Mutating a nanobody against a Rhizobiaceae shikimate kinase

The target, shikimate kinase from a Rhizobiaceae bacterium: MTTSDTTVTGAAAQLRELLGSRVIVFVGLMGAGKTAIGRRVATVTGLPFADSDQEIEKASRMSVAELFDAYGETEFRSLEQRVISRLLQERPGVISTGGGAFMNGDTRAAILEAGVSVWLKADIDTLMTRVMKKQTRPLLKTGNPREIMENLMKARYPVYATANVTVNTRDDRREVIADEVMAALVAHLSEKNA

The starting nanobody (VHH): QVQLVESGGGLVQAGGSLRLSCAASGFDFSVWRMEWYRQAPGKEREGVAWITTNGHGTRYADSVKGRFTISRDNAKNTVYLQMNSLKPEDTAVYYCNVKYAYGRDEIVSYWGQGTQVTVSA

Predicted structure:
């Protein structure tokens, strides 16, 4: 029976060949779907997957919120940089990063050097819908949630735009978005290797 | 509307004391990490002191340890910086900063307008 092995074989196989030893790195704001889409791409391509926030939490035995409260942003970003640097050295793979990781210049330089970065770009309404469903640390504690998100977009989108590839995400099936990511990566890597 | 208003700055002689306050409104103060920063003329803004959300953890820059004490009163939505044994080197604009780690990967912050502290020899 061959039906399960033919649906994504061409694009996934081509991506694996073109990728070489690089790591696919998902960047973008909270609510963009970095972990969900990244995990799907990793599954389809047969590459290992890591979520940098989960790796940080595993290494420290603390949640991101607890780390931030105890040590502050500067120390958290330093730990984040070290974790991402380690993940970038672990064979070909796929990683998803926290929304602030790409803003750190050293972290961004490491990603651009050792990886192929994918910005999952979404509009404000898509981001707000997904973010407002989270209950762990709700954005409602921040005064004006939409204004906060708009300010993050204004500050961060110019930096995310320096990623190798941009894919617009929206309210669609994860399979569709993941296919678009793989097609964009293949197109990008084919031009670079020419 | 989110607001942070610093007060308590002024002119003081070396060896004196000042107490800065930062009054917060427009958000749930009790879940935000509070920090004090300062910026001297011609220098970059630097962290001075910070306090955890529950008030039990505090840390200080080496230059102010033993002289400055940060505290918070969550019932009054206010953070304080008690500054003792002041030196001319402490002359700066002092800023309140609040930070909240939203979700697993985002940090949101607000800044106050600052209050001037001048320490004369």
């Amino acid at each position: 029976m061959t039906t399960s092995d033919t649906t994504v074989t061409g694009a996934a196989a081509q991506l694996r060949e073109l990728l070489g030893s690089r790591v696919i790195v998902f960047v973008g704001l909270m609510g963009a779907g970095k972990t969900a889409i990244g995990r799907r791409v990793a599954t389809v391509t047969g590459l290992p997957f890591a979520d940098s926030d989960q790796e940080i939490e595993k290494a420290s035995r603390m949640s991101v919120a607890e780390l931030f409260d105890a040590y502050g942003e500067t120390e958290f970003r330093s730990l984040e940089q070290r974790v991402i640097s380690r993940l970038l050295q672990e064979r070909p793979g796929v990683i998803s990063t926290g929304g602030g990781a790409f803003m750190n210049g050293d972290t961004r330089a490491a990603i651009l050097e050792a990886g192929v970065s994918v910005w999952l770009k979404a509009d404000i309404d898509t981001l707000m819908t997904r973010v407002m469903k989270k209950q762990t640390r709700p954005l409602l504690k921040t005064g004006n949630p939409r204004e906060i998100m708009e300010n993050l977009m204004k500050a961060r989108y110019p930096v995310y735009a320096t990623a190798n590839v941009t894919v617009n995400t929206r309210d669609d099936r994860r399979e569709v978005i993941a296919d678009e990511v793989m097609a964009a990566l293949v197109a990008h890597l084919s031009e670079k290797n020419a | 509307q989110v607001q942070l208003v610093e007060s308590g700055g002024g002119l003081v002689q070396a060896g004196g004391s000042l107490r800065l306050s930062c009054a917060a409104s427009g958000f749930d103060f009790s879940v935000w990490r509070m920090e004090w920063y300062r910026q001297a003329p011609g220098k970059e803004r630097e962290g001075v002191a910070w306090i955890t959300t529950n008030g039990h953890g505090t840390r200080y820059a080496d230059s102010v340890k033993g002289r400055f004490t940060i505290s918070r009163d969550n019932a009054k939505n206010t953070v304080y910086l008690q500054m003792n044994s002041l030196k001319p080197e402490d002359t700066a604009v002092y800023y309140c900063n609040v930070k909240y780690a939203y979700g697993r990967d985002e940090i949101v912050s607000y800044w106050g307008q600052g209050t001037q502290v001048t320490v004369s020899a």

The site on the kinase combined acidic residues (Asp51, Asp53, Glu57, Asp69, Glu73, Glu80), arginines (Arg77, Arg137, Arg156) and a glycine loop (Gly98 to Gly100). Hydrophobic surface came from Val64, Phe68 and Phe76, and from Met30, Leu139, Ile148 and Leu152. The starting nanobody made most of its contacts through CDR3, with CDR2 on target Asp69 and part of CDR1 on target Lys141.

Numbering is sequential along each chain and follows no antibody scheme. No experiments stand behind the structures or binding outcomes here; all are computed predictions. Each mutant was built on and compared with the best design so far, which I call the baseline.

1. The first mutant combined Thr53→Ser, Glu106→Asp and Ile107→Phe. Predicted verdict: a gain. Ser53 kept the hydrogen bonds to target Asp69 without threonine's packing. The shorter Asp106 no longer reached target Met30, but held its salt bridge to Arg156 and its contact with Gly99. Phe107 lay against target Phe68 and Glu73 as isoleucine had, and an aromatic ring may have suited Phe68 better. Elsewhere, binder Val108 picked up target Leu152, while binder Asp28 and Val31 let go of Lys141. No single mutation could be credited, and all three were carried forward.

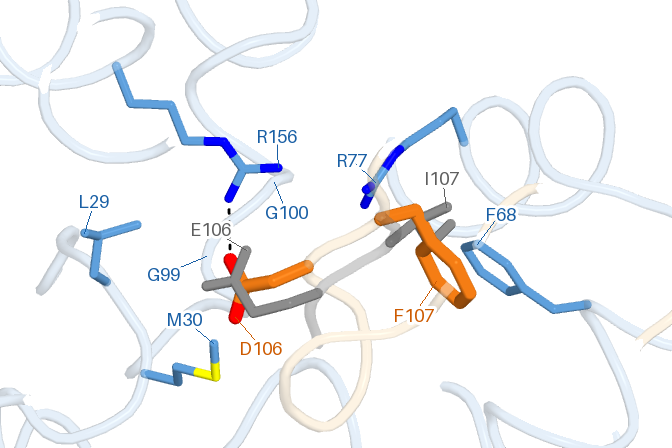
Glu106→Asp and Ile107→Phe, with old side chains in gray, new ones in orange, and target residues including Met30, Phe68 and Arg156 in blue. These views use one predicted model apiece and draw its polar contacts as dashes; only those that persist from model to model count as bonds in the text.

2. When Tyr100→Leu and Tyr102→Phe were introduced, predicted binding improved. Binder position 100 traded target Thr142 for Leu139, a natural partner for leucine. In the baseline, Tyr102 had sat among target Met30, Leu139, Ile148 and Leu152. Phenylalanine kept those neighbors and added Leu140, Pro145 and Met149, so I suspect that dropping the hydroxyl let the ring settle into this greasy patch. Both mutations joined the baseline.

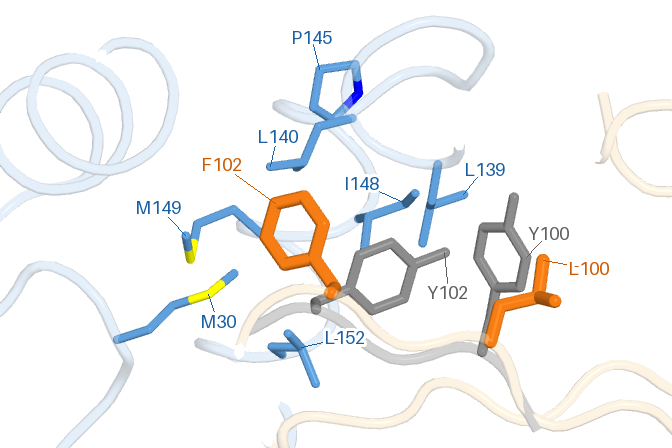
Tyr102→Phe and Tyr100→Leu with target Met30, Leu139, Leu140, Pro145, Ile148, Met149 and Leu152.

3. My read on Phe102→Ile, Asp105→Ser and Phe107→Tyr was a gain in predicted affinity. Binder Asp105 had formed a salt bridge with target Arg77 and hydrogen bonds to the glycine loop, but it also sat near the like charges of Asp53 and Glu80. Serine gave up that bridge and those loop bonds, hydrogen-bonded to Asp53, and lay against Val64 and Phe76. Relief of repulsion is a plausible reading. Ile102 covered less of the hydrophobic patch but added a backbone hydrogen bond to target Arg137. Tyr107 stayed on target Phe68, and binder Tyr110 came to rest on Leu139. This became the new baseline.

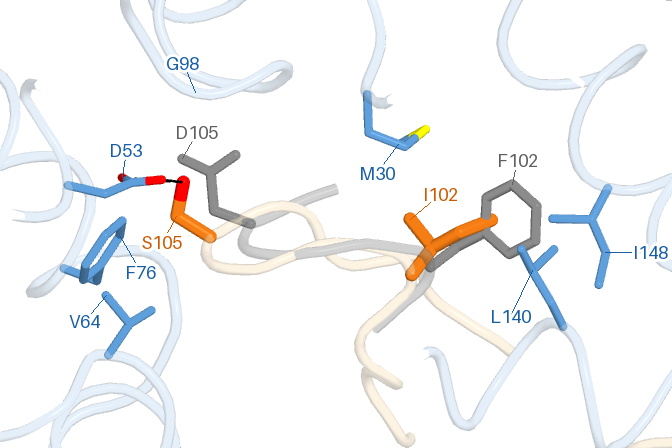
Asp105→Ser and Phe102→Ile with target residues including Met30, Asp53, Val64 and Phe76.

4. The predicted outcome of Leu100→Pro, Ala101→Val and Tyr110→Met was a large loss. Pro100 and Met110 both still touched target Leu139, and Val101 reached Phe68, although binder Ile102 slipped off Leu152. Those contacts hardly explain so large a drop. Proline may have strained the CDR3 backbone, but it was not tested alone. The baseline stayed as it was.

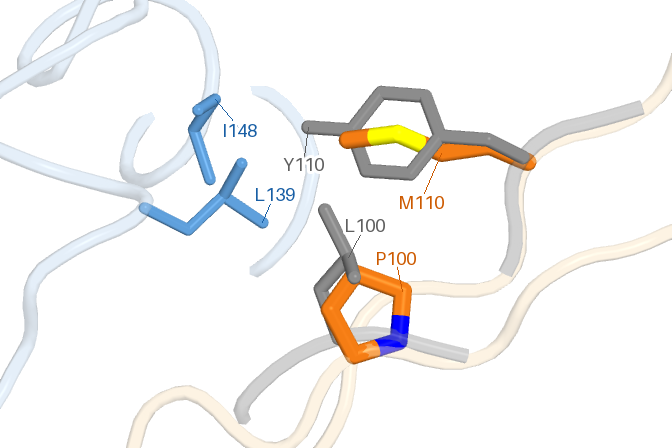
Tyr110→Met and Leu100→Pro beside target Leu139 and Ile148.

5. Under Gly26→Met, Ser105→Gly and Tyr107→Asn, the interface was predicted to become weaker. Gly105 kept the backbone hydrogen bond to target Arg77 but had no side chain to offer Asp53, Val64 or Phe76. Asn107 exchanged ring packing on target Phe68 for a hydrogen bond to Glu73, and Met26 found no lasting partner. The new polar contact apparently did not repay the losses, and none of the mutations was kept.

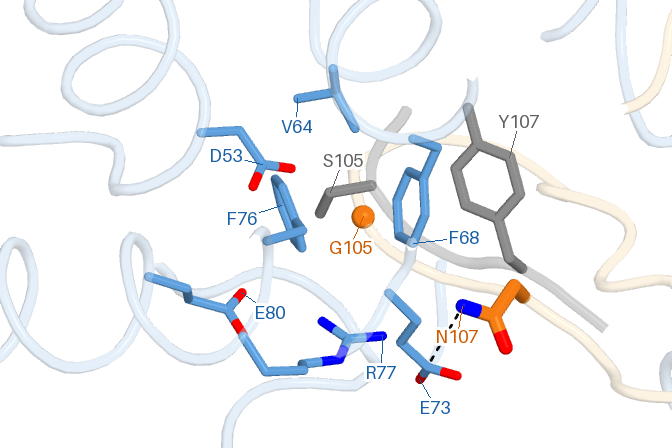
Ser105→Gly and Tyr107→Asn with target residues including Asp53, Val64, Phe68, Glu73 and Phe76.

6. Ala101→Ser, Arg104→Ile and Ser105→His went down as a much worse binder in the prediction. Binder Arg104 had formed salt bridges with target Asp51 and Glu57, whereas isoleucine only grazed Val64. His105 still hydrogen-bonded to target Asp53 but left Val64, Phe76 and Arg77, and Ser101 made little contact. The nanobody also shifted on the kinase. Taking a positive charge away from an acidic patch probably contributed, and the mutant was dropped.

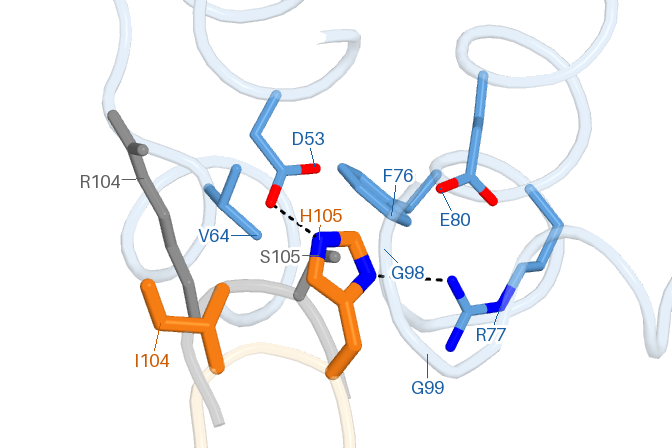
Ser105→His and Arg104→Ile with target residues including Asp53, Val64, Phe76 and Gly98.

7. Next came Phe27→Lys, Ser105→Gly and Val108→Ala. Predicted verdict: a large loss. Binder Val108 had rested on target Leu139 and Leu152, while the smaller alanine touched Ile148 instead. The binding position moved, with binder Leu100 losing Leu139 and binder Ile102 losing Leu152 and Arg137. Gly105 gained a backbone hydrogen bond to target Gly100 but lacked serine's side-chain contacts. Binder position 27 had no steady contact before or after. Thinner hydrophobic packing seems a likely cost, and the baseline stood.

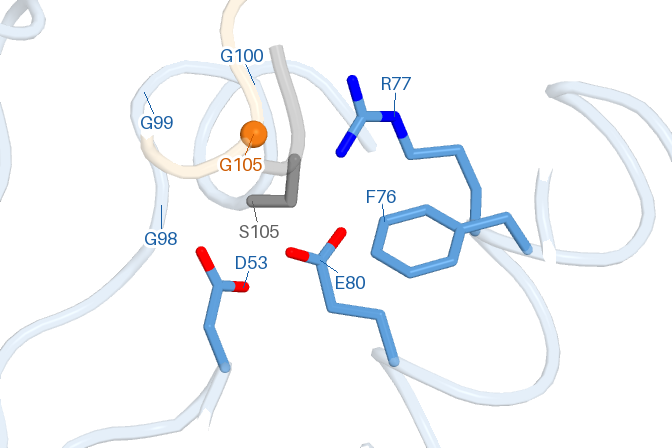
Ser105→Gly with target Asp53, Phe76, Arg77, Glu80 and the Gly98 to Gly100 loop.

8. When Ser53→Thr, Ala101→Ile and Arg104→Lys went into the baseline, predicted binding declined sharply. Lys104 kept the salt bridge to target Glu57 but not to Asp51, perhaps because an amine cannot span acids as a broad guanidinium group can. Binder Ile102 lost its backbone bond to target Arg137, and binder Tyr110 left Leu139. Thr53 regained packing on target Asp69 and Ile101 reached Phe68, so added contacts were no guarantee of improvement. Nothing was carried forward.

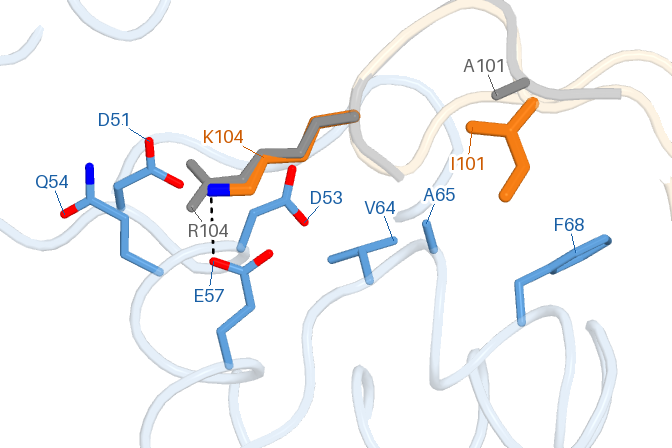
Arg104→Lys and Ala101→Ile with target residues including Asp51, Asp53, Glu57 and Phe68.

9. I read Val31→Ala, Tyr107→Asp and Val108→Pro as a large loss in predicted affinity. The mutant could not be placed reliably on the kinase, so only the old contacts offer clues. Binder Tyr107 had covered target Phe68, binder Val108 had covered Leu139 and Leu152, and Val31 had no stable partner. A carboxylate in place of the ring, with a backbone-restricting proline next door, could have disrupted both patches. The baseline was retained.

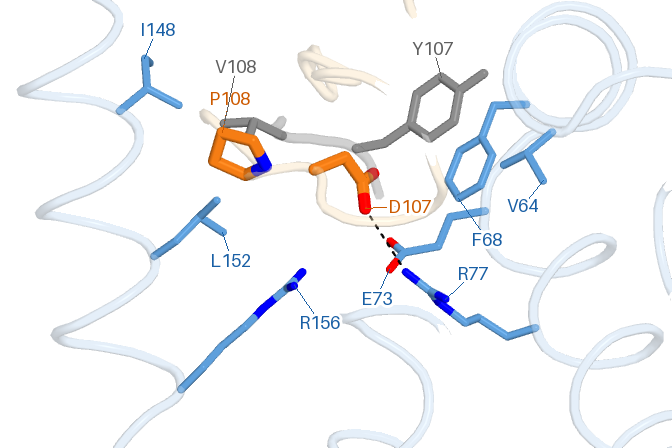
Tyr107→Asp and Val108→Pro with target residues including Phe68, Glu73, Ile148 and Leu152.

10. For Ser105→Pro and Tyr110→Asp, the computed outcome was a large loss of engagement, again without a trustworthy pose. Proline has neither a backbone NH nor a hydroxyl, so it was a poor stand-in for a serine that hydrogen-bonded to target Arg77 and Asp53. Asp110 put a charge where tyrosine had leaned on target Leu139. Either could have been responsible, and neither was kept.

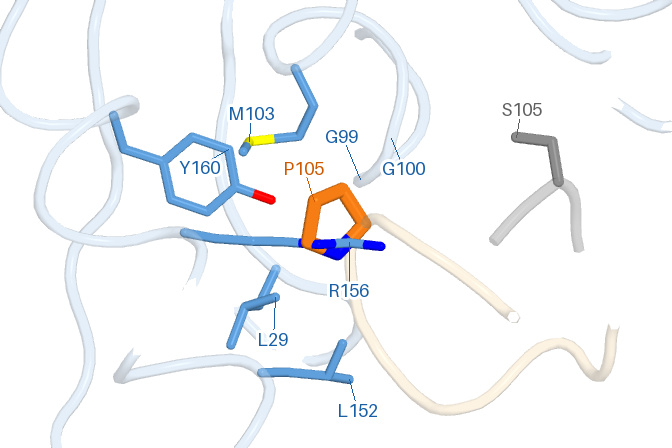
Ser105→Pro, with the mutant laid onto the earlier design's pose, near target residues including Gly99, Gly100 and Arg156.

11. With Ser105→Tyr and Tyr110→Phe, the modelled interface became much weaker. Phe110 preserved the contact with target Leu139, which points my suspicion at position 105. The bulky tyrosine there touched target Asp53 and Val64 but made neither of serine's hydrogen bonds. Binder Ile102 also lost its bond to target Arg137, as though the loop had adjusted to make room. The baseline did not change.

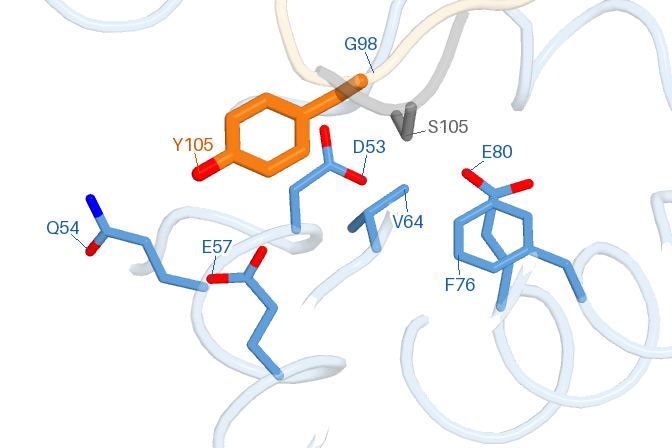
Ser105→Tyr with target residues including Asp53, Glu57, Val64 and Phe76.

12. My note on Thr52→Ser, Ser53→Gly and Asp106→Tyr: predicted to be a far worse binder. No dependable pose emerged. In the baseline, binder Thr52 and Ser53 had held target Asp69, and binder Asp106 had paired with Arg156. The mutant removed both the Ser53 hydroxyl and the Asp106 charge, so two separate anchors may have suffered together. It was set aside.

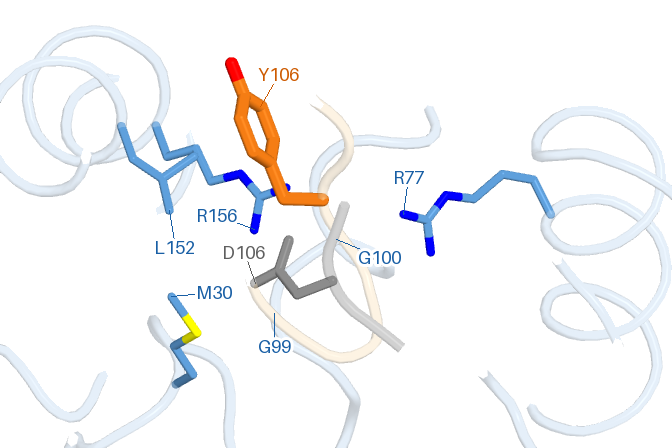
Asp106→Tyr with target residues including Met30, Gly99, Gly100 and Arg156.

13. This mutant paired Ile102→Tyr with Tyr107→Val. Predicted verdict: a large loss. Tyr102 touched target Met30, Leu139, Leu140 and Ile148, but lacked isoleucine's contact with Leu152 and its backbone bond to Arg137. Val107 still met target Phe68 and added Glu73 and a backbone bond to Arg156, while binder Tyr110 left Leu139. The result fit the earlier gains on moving away from tyrosine at 102 and a branched aliphatic residue at 107, without separating the two. Neither mutation was adopted.

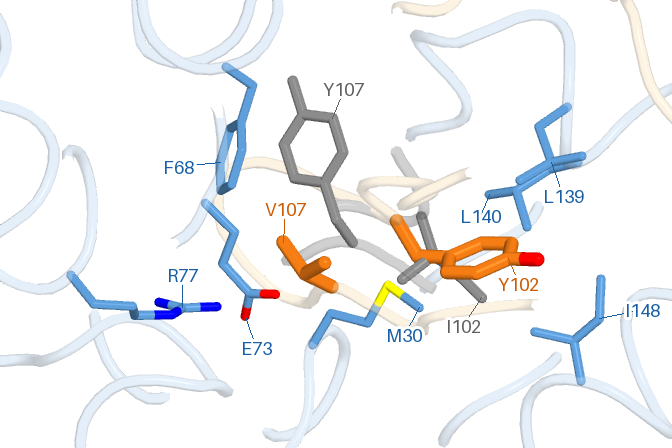
Ile102→Tyr and Tyr107→Val with target residues including Met30, Phe68, Glu73 and Leu139.

14. When Ser105→Asp and Tyr107→Ile restored two starting residues, predicted binding fell steeply. Asp105 recovered its salt bridge with target Arg77 and its glycine-loop hydrogen bonds, but again sat close to Asp53 and Glu80. Ile107 contacted target Phe68, Glu73 and Arg156, while binder Ile102 lost its bond to Arg137 and binder Tyr110 lost Leu139. I infer that a well-connected carboxylate can still be costly among other acids, although the missing ring may also have mattered. The baseline held.

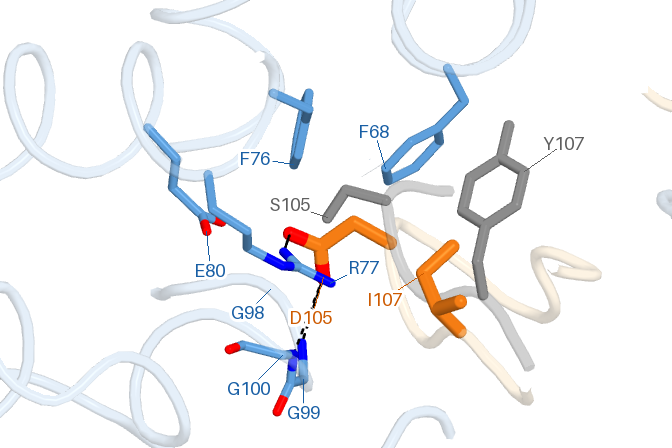
Ser105→Asp and Tyr107→Ile with target Phe68, Phe76, Arg77, Glu80 and the glycine loop.

15. My take on Ile102→Asp and Tyr107→Trp was a loss in expected affinity. Asp102 formed a salt bridge with target Arg137 but abandoned Met30, Leu139 and Leu152. Trp107 spread across target Val64, Phe68, Glu73, Phe76 and Arg77. That broader packing may have partly offset the uncovered hydrophobic patch, but tryptophan was never tested alone. The pair was not kept.

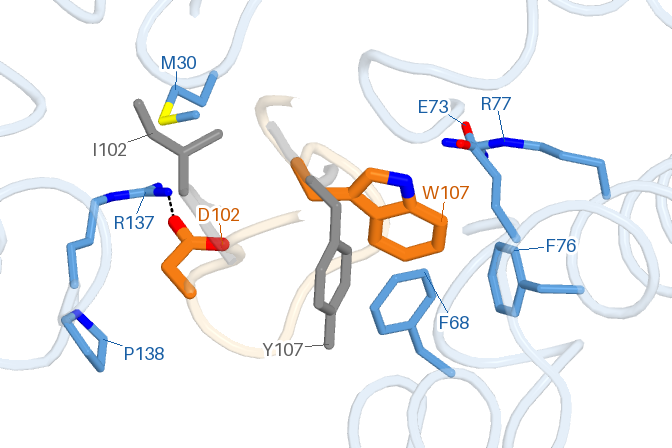
Tyr107→Trp and Ile102→Asp with target residues including Met30, Phe68, Phe76 and Arg137.

16. The outcome of Thr52→Asn, Lys99→His and Ile102→Asp was a large predicted loss. Asn52 and His99 kept their positions' contacts with target Asp69 and Glu73, respectively. Asp102 again left the hydrophobic patch for target Arg137. This time the nanobody shifted, and its Tyr107 and Tyr110 came off target Phe68 and Leu139. The salt bridge again seemed a poor substitute for nonpolar packing, and the baseline remained.

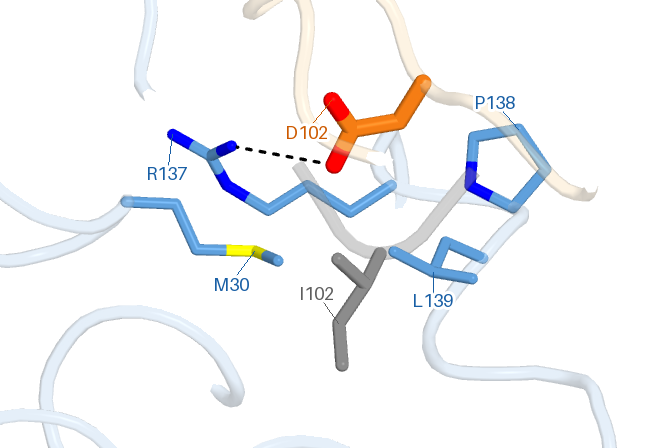
Ile102→Asp, with the old binder laid onto the new pose, beside target Met30, Arg137, Pro138 and Leu139.

The best design overall was mutant 3: QVQLVESGGGLVQAGGSLRLSCAASGFDFSVWRMEWYRQAPGKEREGVAWITSNGHGTRYADSVKGRFTISRDNAKNTVYLQMNSLKPEDTAVYYCNVKLAIGRSDYVSYWGQGTQVTVSA

Relative to the start, it carried Thr53→Ser, Tyr100→Leu, Tyr102→Ile, Asp105→Ser, Glu106→Asp and Ile107→Tyr. It was predicted to bind far better, with a confidently modelled interface.

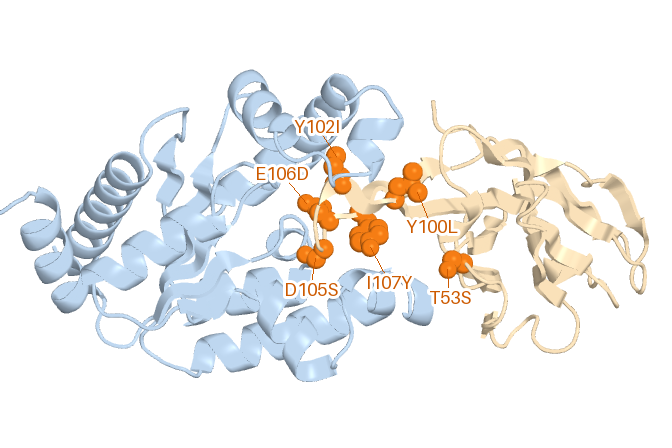
The final complex, with the target in pale blue, the binder in pale orange, and side chains that differ from the start as orange spheres.

Because the mutations came in groups, preferences at single positions remain inferences. The predictions favored an interface carried mainly by CDR3, with hydrophobic Leu100, Ile102, Val108 and Tyr110 gathered around target Leu139 and extending to Met30 and Leu152. They also favored an aromatic residue at 107 against target Phe68, and a loop shape that let the backbone at 102 hydrogen-bond to target Arg137.

On the polar side, they favored Arg104 bridging target Asp51 and Glu57, a small neutral serine at 105 beside target Asp53, and Asp106 paired with target Arg156. Binder Arg33, Thr52 and Ser53 supplied a second anchor around target Asp69. The changes to avoid, by these predictions, were a charge or tyrosine at 102, an acid, glycine or bulky residue at 105, replacement of Arg104, larger residues at 101, and proline at the CDR3 positions tried.